# Substitutions at the interface of a minibinder with YjcF

The surface that this 63-residue minibinder covers on YjcF, a putative bacterial N-acetyltransferase, centres on a β-strand near the target's N-terminus. On one side of the strand lies the face of a helix, and on the other lie a hairpin turn and the start of another helix.

Target sequence: MTSRVVSEVEHGSPLYRECVALRLAVLRTPLGLSFTEDELQRESASLHLVCHDGQNLVGCLVLVPLADGEIKMRQVAVAPETQGRGIGRSLVDASETLARHRGFTLMTLHARTTAVPFYERLGYETVGDEFEEVTVPHRAMQKRL

Starting binder sequence: MRREVSVFIFVEDEEEALAMIREQLADRLLHVSAERVPGGWFLVVDYDDPDGDGSFRFTLPLN

The two are predicted to dock like this:
């Protein structure tokens, strides 16, 4: 784990565009979907994090500030060839630290049902019933920061 | 243009994290603070970004 860095990324930068390419490959292309220009423009107010392992971009995510001290984690993508190496955990830990530093008190997310155990190990709890989102089962989850 | 960015470096040694920032930014570095967090260091980095596009890439060398 000694070569890993998570950092903020400016929306619209070359590095942001690399993050979008990873998100497309991991999250949208397997479902036959892409991103619209409007979707990408709407996240200009969001916080963007990238994870490098050495010189390789291996993961990213988006944090969406909401009302009342809530921040929502979205678009968590980890390069498939790096699965099981703790990249997701590094991204979530960094997100929580950043969120706390910015004064947020509640982290929320929608996890694919198959990812619920990963977030439970990180201290998240499910909220409400299972639902479908983009044709895939999901659970809402949250953690007090 | 002055820019502030959060950087999380997953190394045990604080000076290793700070050295990475100082080496990569050199005279563009204005200020850096470090706080211990689980698994590493949370850094707030103030630097001069003359191109203004936020494209600087914070990475560790493979040594």
């Amino acid at each position: 784990m000694t070569s890993r860095v998570v950092s903020e990324v400016e929306h619209g930068s070359p590095l942001y565009r690399e993050c979008v390419a990873l998100r497309l490959a991991v999250l949208r292309t397997p479902l036959g979907l892409s991103f619209t220009e409007d979707e990408l423009q709407r996240e200009s107010a969001s916080l963007h994090l990238v994870c490098h392992d050495g010189q390789n971009l291996v993961g990213c995510l988006v944090l969406v500030p909401l009302a009342d001290g809530e921040i929502k984690m979205r678009q968590v993508a980890v390069a498939p060839e790096t699965q099981g190496r703790g990249i997701g955990r590094s991204l979530v830990d960094a997100s929580e630290t950043l969120a706390r530093h910015r004064g947020f008190t509640l982290m929320t997310l929608h996890a694919r049902t198959t990812a619920v155990p990963f977030y439970e190990r990180l201290g998240y709890e499910t909220v409400g019933d299972e639902f479908e989102e983009v044709t895939v089962p999901h659970r809402a989850m949250q953690k007090r920061l | 243009m002055r820019r502030e960015v959060s950087v999380f470096i997953f190394v045990e040694d604080e000076e290793e994290a700070l050295a990475m920032i100082r080496e990569q930014l050199a005279d563009r570095l204005l200020h850096v603070s470090a706080e211990r967090v689980p698994g590493g260091w949370f850094l707030v980095v103030d630097y001069d970004d003359p191109d203004g596009d936020g494209s600087f890439r914070f990475t560790l060398p493979l040594n």

The binder's first strand pairs with the target strand, with backbone hydrogen bonds joining binder Ser6, Phe8 and the following loop residue Phe10 to target Glu8, Val6 and Arg4, respectively. Binder Phe8 and Phe42 rest against the helical face, while the binder's C-terminal loop runs past target Pro14, His52 and Gln55.

Each trial modifies the reference, meaning the best design so far, and is compared with it. All structures and binding effects are computed estimates that await experimental confirmation.

## Trial 1: R3G/S6R/F8L

R3G/S6R/F8L is predicted to impair binding greatly relative to the starting design. In the binder's first strand, Gly3 gives up a salt bridge to target Glu10, and Arg6 forms one with target Glu8 but approaches the like charge of target Arg102. Binder Leu8 keeps its backbone hydrogen bond but loses the ring's packing against target Val6 and Leu98. Any of these changes could contribute.

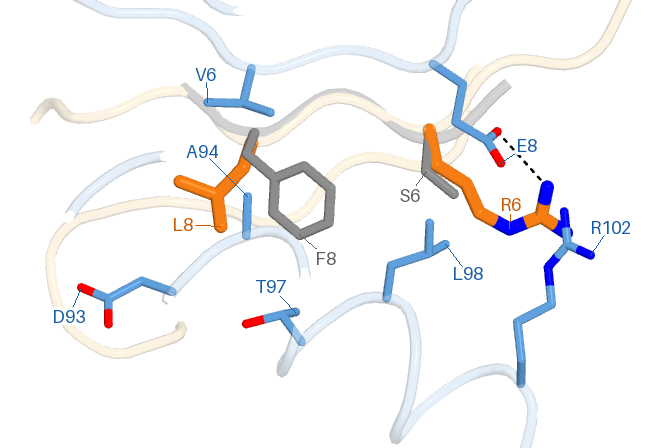
S6R and F8L near target Val6, Glu8, Leu98 and Arg102, with old side chains in gray, new ones in orange and target residues in blue. Dashes in these pictures mark polar contacts in a single prediction; the text counts only contacts that most of the models share.

## Trial 2: R3N/F8Y/L60N

R3N/F8Y/L60N scores far below the reference. Neutral Asn3 in the binder cannot replace the salt bridge to target Glu10, and binder Tyr8 keeps most of the phenylalanine's contacts but not target Leu98. In the binder's C-terminal loop, Asn60 loses the leucine's hold on target Ser3, Val5 and Gln55. Both charge pairing and nonpolar packing are reduced, and their effects cannot be separated.

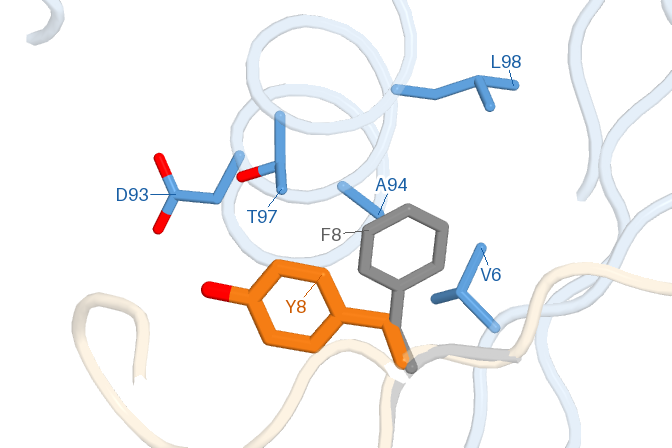
F8Y beside target Val6, Ala94, Thr97 and Leu98.

## Trial 3: F8R/V11Y

With F8R/V11Y, predicted affinity decreases sharply. The variant cannot be placed reliably on the target, so its contacts are unknown. In the reference, binder Phe8 occupies a largely nonpolar patch formed by target Val6, Ala94, Thr97 and Leu98, which probably suits a charged arginine poorly. Enlarging binder Val11, which only grazes target Thr2, may also matter.

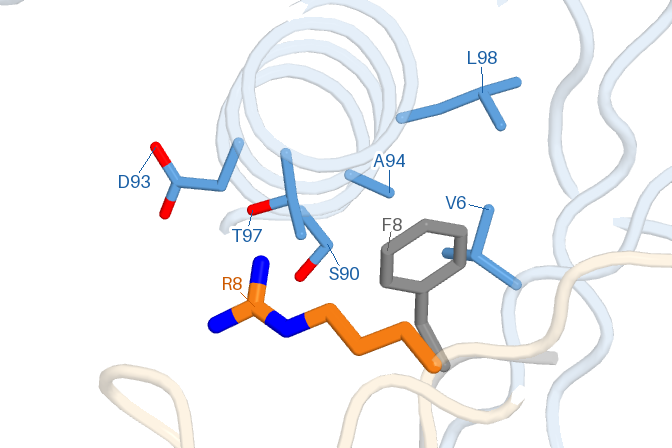
F8R with target Val6, Asp93, Ala94, Thr97 and Leu98.

## Trial 4: T59L

The predicted effect of T59L is strongly negative. Binder Thr59 lies against target His52 and Gln55 and hydrogen-bonds to the latter. Leucine has no hydroxyl and contacts target Val5 instead, while binder Ser55, Phe58 and Leu60 lose their packing with target Pro14, Ser7 and Ser3, respectively. This single substitution appears to shift much of the C-terminal loop.

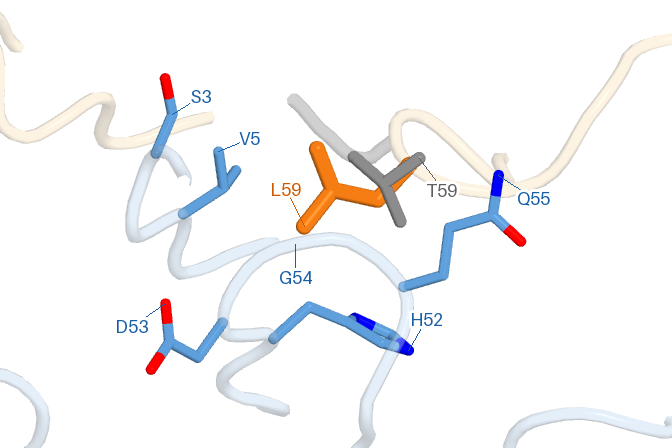
T59L among target Val5, His52 and Gln55.

## Trial 5: R3K/T59H/L60H

R3K/T59H/L60H leaves predicted binding about the same, and the starting design remains the reference. Binder Lys3 preserves the salt bridge to target Glu10, and binder His59 stays against target Gln55 without the hydrogen bond. Binder His60 makes only glancing contacts, but binder Met20 and Phe58 take over the leucine's partners, target Ser3 and Val5, which may compensate.

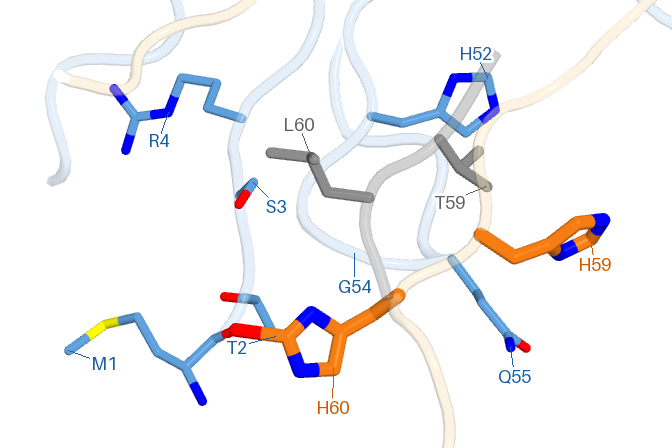
L60H and T59H near target Ser3, His52 and Gln55.

## Trial 6: S6A/V11I

S6A/V11I is predicted to improve binding, and both substitutions enter the reference. Binder Ala6 loses the serine's side-chain hydrogen bond to target Glu8 but retains the backbone bonds and packing. Binder Ile11, like valine, only brushes target Thr2. The hydroxyl thus seems dispensable, although the contacts neither explain the gain nor assign it to one substitution.

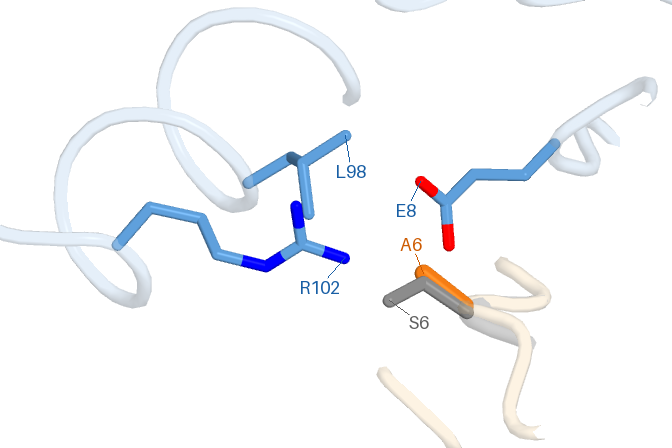
S6A beside target Glu8, Leu98 and Arg102.

## Trial 7: V7M/I11A/L60R

For V7M/I11A/L60R, predicted binding is much weaker. Binder Met7 still meets target Ser7, and binder Ala11 gives up only a marginal contact. Binder Arg60 leaves target Ser3 and Val5 for a faint touch on target Gln55. Binder Met20 and Phe58 fill in as in trial 5, but here Phe58 also leaves target Ser7, and binder Ala6 loses packing and a hydrogen bond with target Glu8. Both strand and loop therefore seem disturbed.

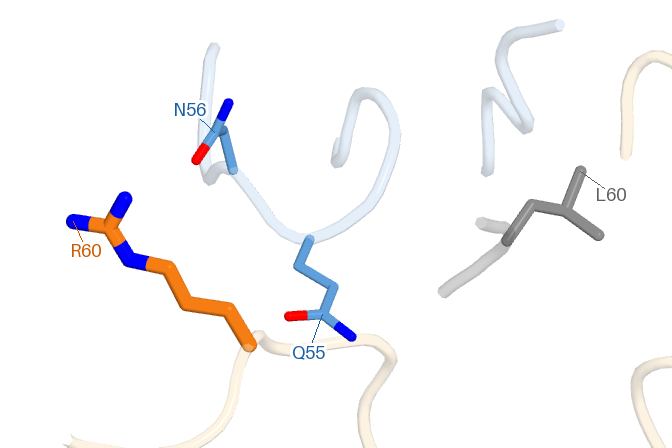
L60R near target Gln55 and Asn56, with the old binder superimposed on the new pose.

## Trial 8: S55L

S55L alone scores far below the reference. Either side chain at this binder loop position contacts target Pro14. Farther along, however, binder Phe58, Leu60 and Leu62 separate from target Ser7, Val5 and Gly54, respectively. The bulkier residue probably displaces the loop, at a cost that a new contact between binder Val44 and target His101 does not offset.

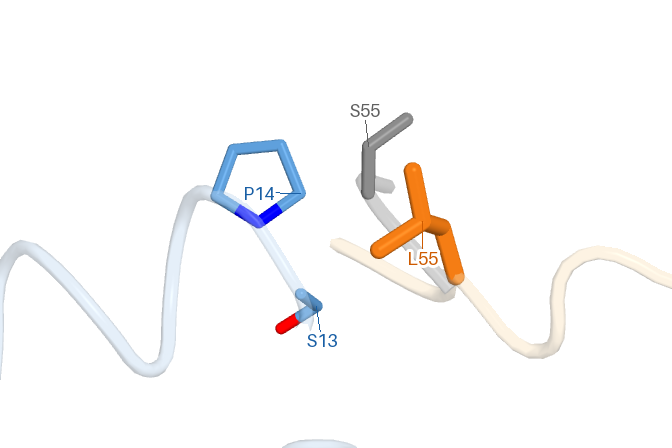
S55L next to target Ser13 and Pro14.

## Trial 9: G54A

The predicted effect of G54A is roughly neutral, and the substitution is not carried forward. The added methyl group lets this binder loop residue rest against target Glu10, which glycine hardly reaches. Meanwhile, binder Ile9 and Ser55 lose contact with target Val5 and Pro14, so the gain and losses may cancel.

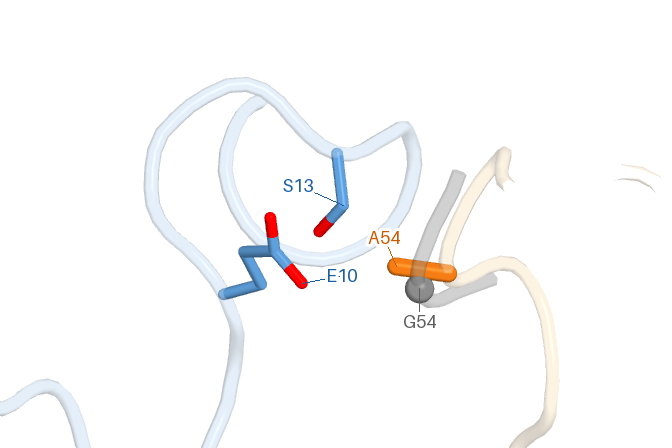
G54A beside target Glu10 and Ser13.

## Trial 10: A6S/F10S

A6S/F10S is predicted to impair binding severely. Binder Ser6 recovers its side-chain hydrogen bond to target Glu8. Binder Ser10 keeps the backbone pairing with target Arg4 and adds a hydrogen bond to that backbone, but the ring's packing against target Arg4, Val6 and Ser90 disappears. Losing this cover is a plausible cause, though the trial also reverses part of an earlier favorable pair.

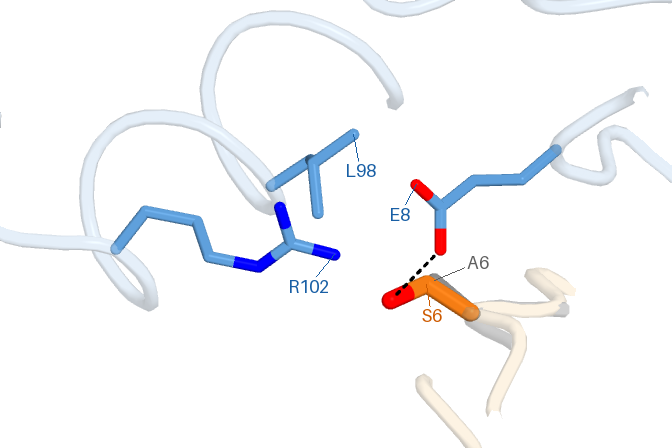
A6S with target Glu8, Leu98 and Arg102.

## Trial 11: V7R/I9M/T59Y

With V7R/I9M/T59Y, predicted affinity decreases greatly, and no dependable model of the complex emerges. In the reference, binder Val7 and Ile9 meet target Ser7 and Val5, and binder Thr59 hydrogen-bonds to target Gln55. Replacing two β-branched residues may destabilize the pairing strand, and tyrosine may crowd the target's hairpin, but neither possibility is tested alone.

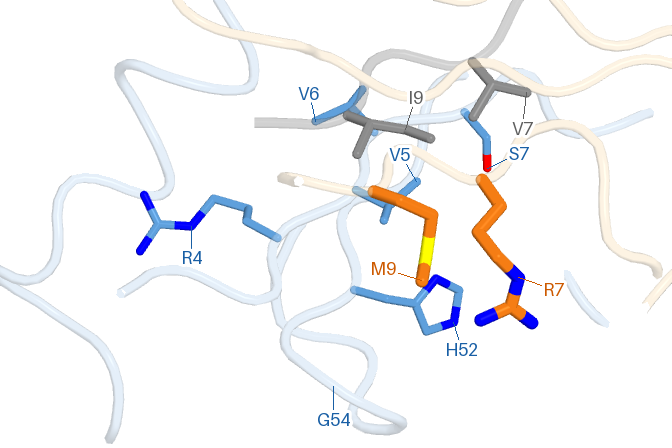
V7R and I9M near target Val5 and Ser7, with the variant superimposed on the earlier design's pose.

## Trial 12: F56Y

F56Y scores below the reference. The substitution adds a hydroxyl to a ring in the binder's C-terminal loop, which has only marginal contact with target Leu15 before and after. The interface contacts do not explain the decline.

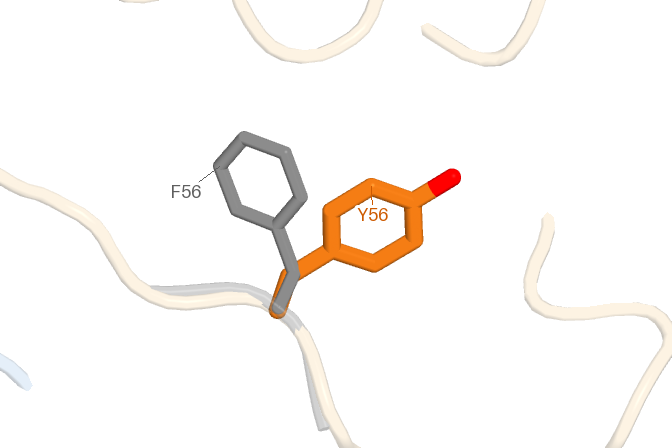
F56Y, with no target residue close enough to be drawn.

## Trial 13: F42I/D53N/L60I

The predicted effect of F42I/D53N/L60I is strongly negative, and the binder's placement becomes uncertain. The binder's third strand loses the ring that lies against target Thr97 and His101. Its loop loses a negative charge near target Ser13 and Pro14, and changes side-chain branching beside target Ser3 and Val5. Poorer coverage of the helix is one possible cause among these.

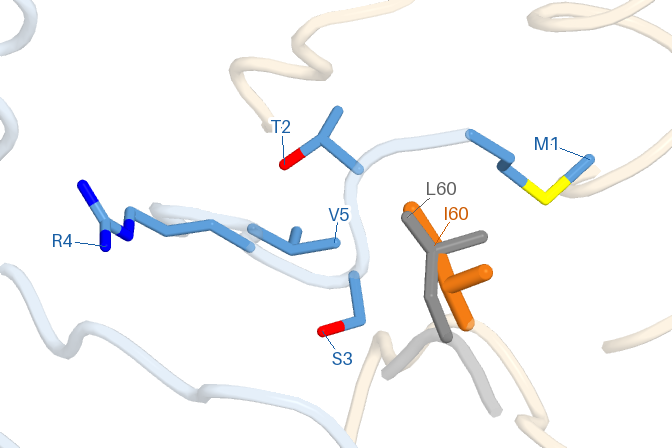
L60I alongside target Met1 through Val5.

## Trial 14: F10Y

With F10Y, predicted affinity increases, and the variant becomes the reference. Binder Tyr10 keeps the backbone bond to target Arg4 and the ring packing against target Arg4 and Val6, though no longer against target Ser90. Target Leu98 now contacts binder Ala6 instead of binder Phe8. A ring with a polar tip may suit this partly polar site, but no new hydrogen bond accounts for the gain.

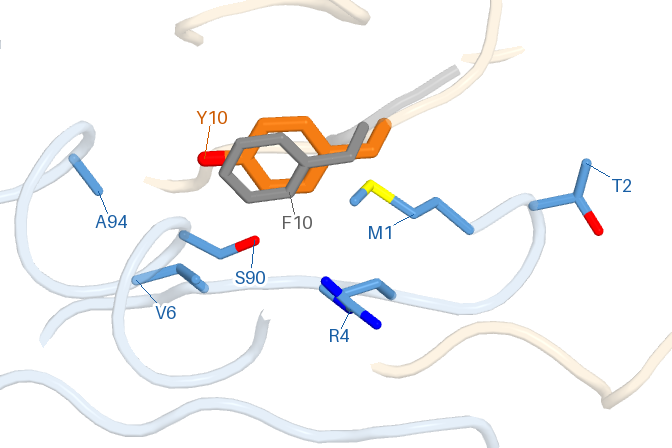
F10Y among target Arg4, Val6 and Ser90.

## Trial 15: E4R/P38R/L62N

E4R/P38R/L62N scores above the reference, and all three substitutions are carried forward. Where the loop proline has no stable contact, binder Arg38 forms a salt bridge with target Asp93 and lies against target Arg89 despite their like charges. Binder Asn62 exchanges contact with target Gly54 for packing against target Gln55 and a hydrogen bond to its backbone, and the backbone of binder Leu60 also bonds to that glutamine.

Binder Arg4, like the glutamate it replaces, only skims target Glu8. The new polar contacts on both flanks plausibly explain the gain, but no substitution can be credited individually.

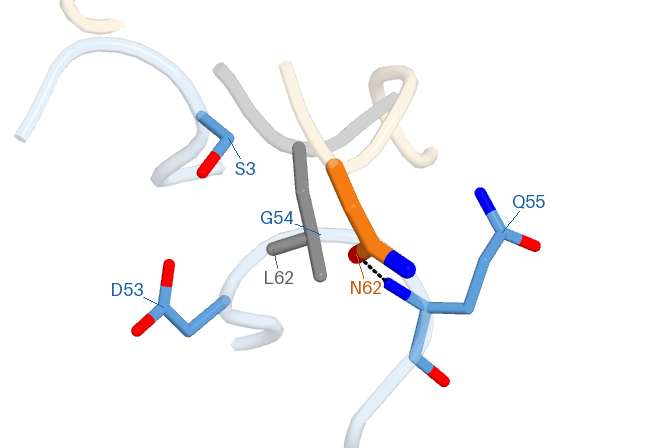
L62N near target Asp53, Gly54 and Gln55.

## Trial 16: I9L/F42W/P61V

I9L/F42W/P61V makes predicted binding much weaker, leaving no trustworthy arrangement of the two chains. Binder Leu9 alters the shape of the strand residue facing target Val5, and binder Trp42 brings a larger ring to the position facing target Thr97 and His101. Binder Val61 removes a proline that may stiffen the loop. All three positions stay hydrophobic, which suggests that shape or rigidity matters at one or more of them.

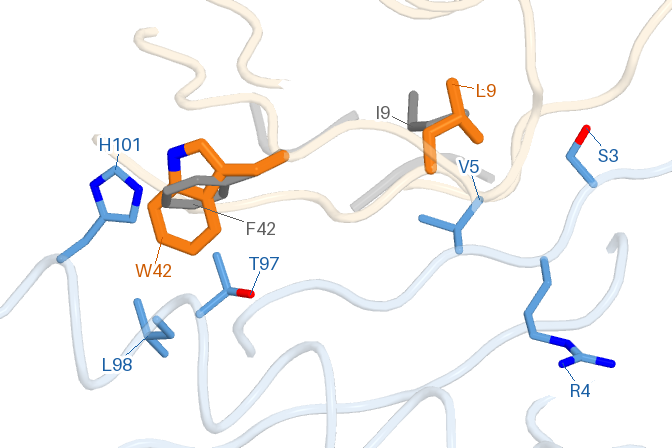
F42W and I9L with target Val5, Thr97 and His101.

## Trial 17: F58S/T59H/N63Q

F58S/T59H/N63Q is predicted to impair binding. Binder Ser58 loses the ring's contact with target Ser7, binder His59 holds neither target His52 nor Gln55, and the binder's terminal residue remains unengaged. Binder Arg57 also loses its packing with target Leu15 and salt bridge to target Glu18, while binder Leu60 leaves target Val5. Since T59H is tolerated in trial 5, F58S may be what loosens the loop, although the backgrounds differ.

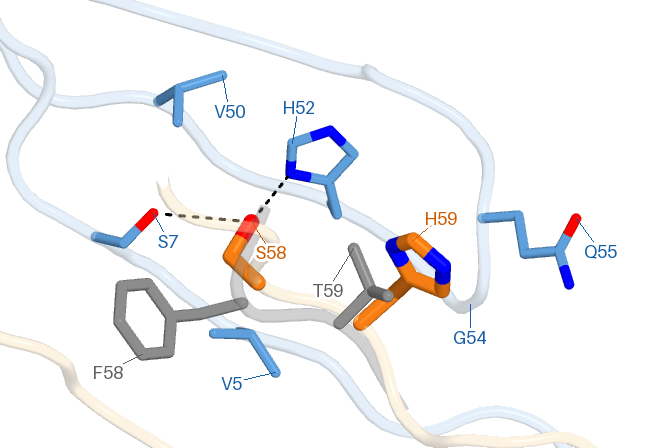
T59H and F58S near target Val5, Ser7, His52 and Gln55.

## Trial 18: A6K/Y10L/T59R

A6K/Y10L/T59R scores far below the reference, and the modelled complex is too uncertain to assign contacts. Binder Lys6 could encounter the like charge of target Arg102, as arginine does in trial 1. Binder Leu10 removes the ring over target Arg4 and Val6, and binder Arg59 replaces the compact hydrogen-bonding partner of target Gln55. Each is a possible liability.

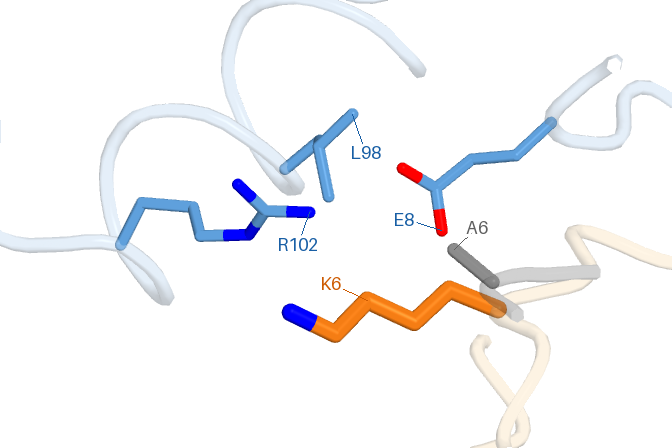
A6K beside target Glu8, Leu98 and Arg102.

## The resulting design

The best design is that of trial 15, which carries E4R/S6A/F10Y/V11I/P38R/L62N. Its predicted binding is much stronger than that of the starting design, and its interface is modelled with confidence.

Final binder sequence: MRRRVAVFIYIEDEEEALAMIREQLADRLLHVSAERVRGGWFLVVDYDDPDGDGSFRFTLPNN

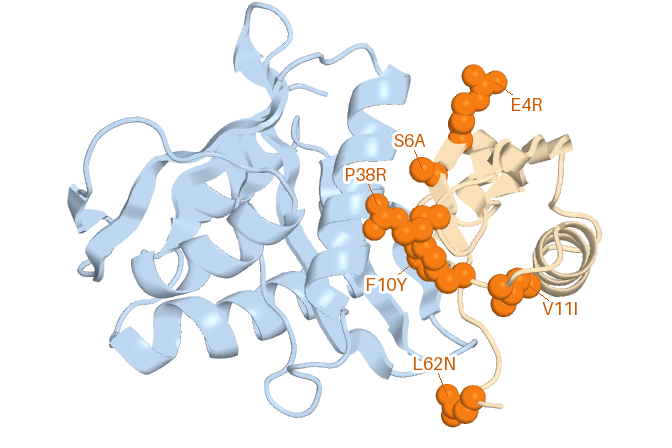
The final complex, with the target in pale blue, the binder in pale orange and side chains that differ from the start as orange spheres.

## What YjcF wants from a binder

The predictions favor a binder whose backbone at positions 6, 8 and 10 pairs with target Glu8, Val6 and Arg4. The preferred design has a small alanine at 6, β-branched residues at 7 and 9, and phenylalanines at 8 and 42 against the helix around target Thr97. Binder position 10 favors an aromatic ring, and tyrosine there is the only predicted gain traced to a single substitution.

Around this core, the predictions favor a positive residue at binder position 3 facing target Glu10. Binder Arg38 near target Asp93 and binder Asn62 near target Gln55 are favored as part of a combination. In the binder's C-terminal loop, Ser55 and Thr59 are much preferred to leucine, while Arg57 pairs with target Glu18 and Leu60 covers target Ser3 and Val5. Binder Phe58 appears worth keeping against target Ser7, since loss of that contact repeatedly accompanies weaker predicted binding.

The clearest things to avoid are leucine at binder position 55 or 59 and tyrosine at 56, each tested alone. With less certainty, because the evidence comes from combined substitutions, the predictions also disfavor removing the charge at 3, placing long cationic side chains at 6 to 8, replacing the phenylalanine at 8 or 42, and giving up the ring at 10.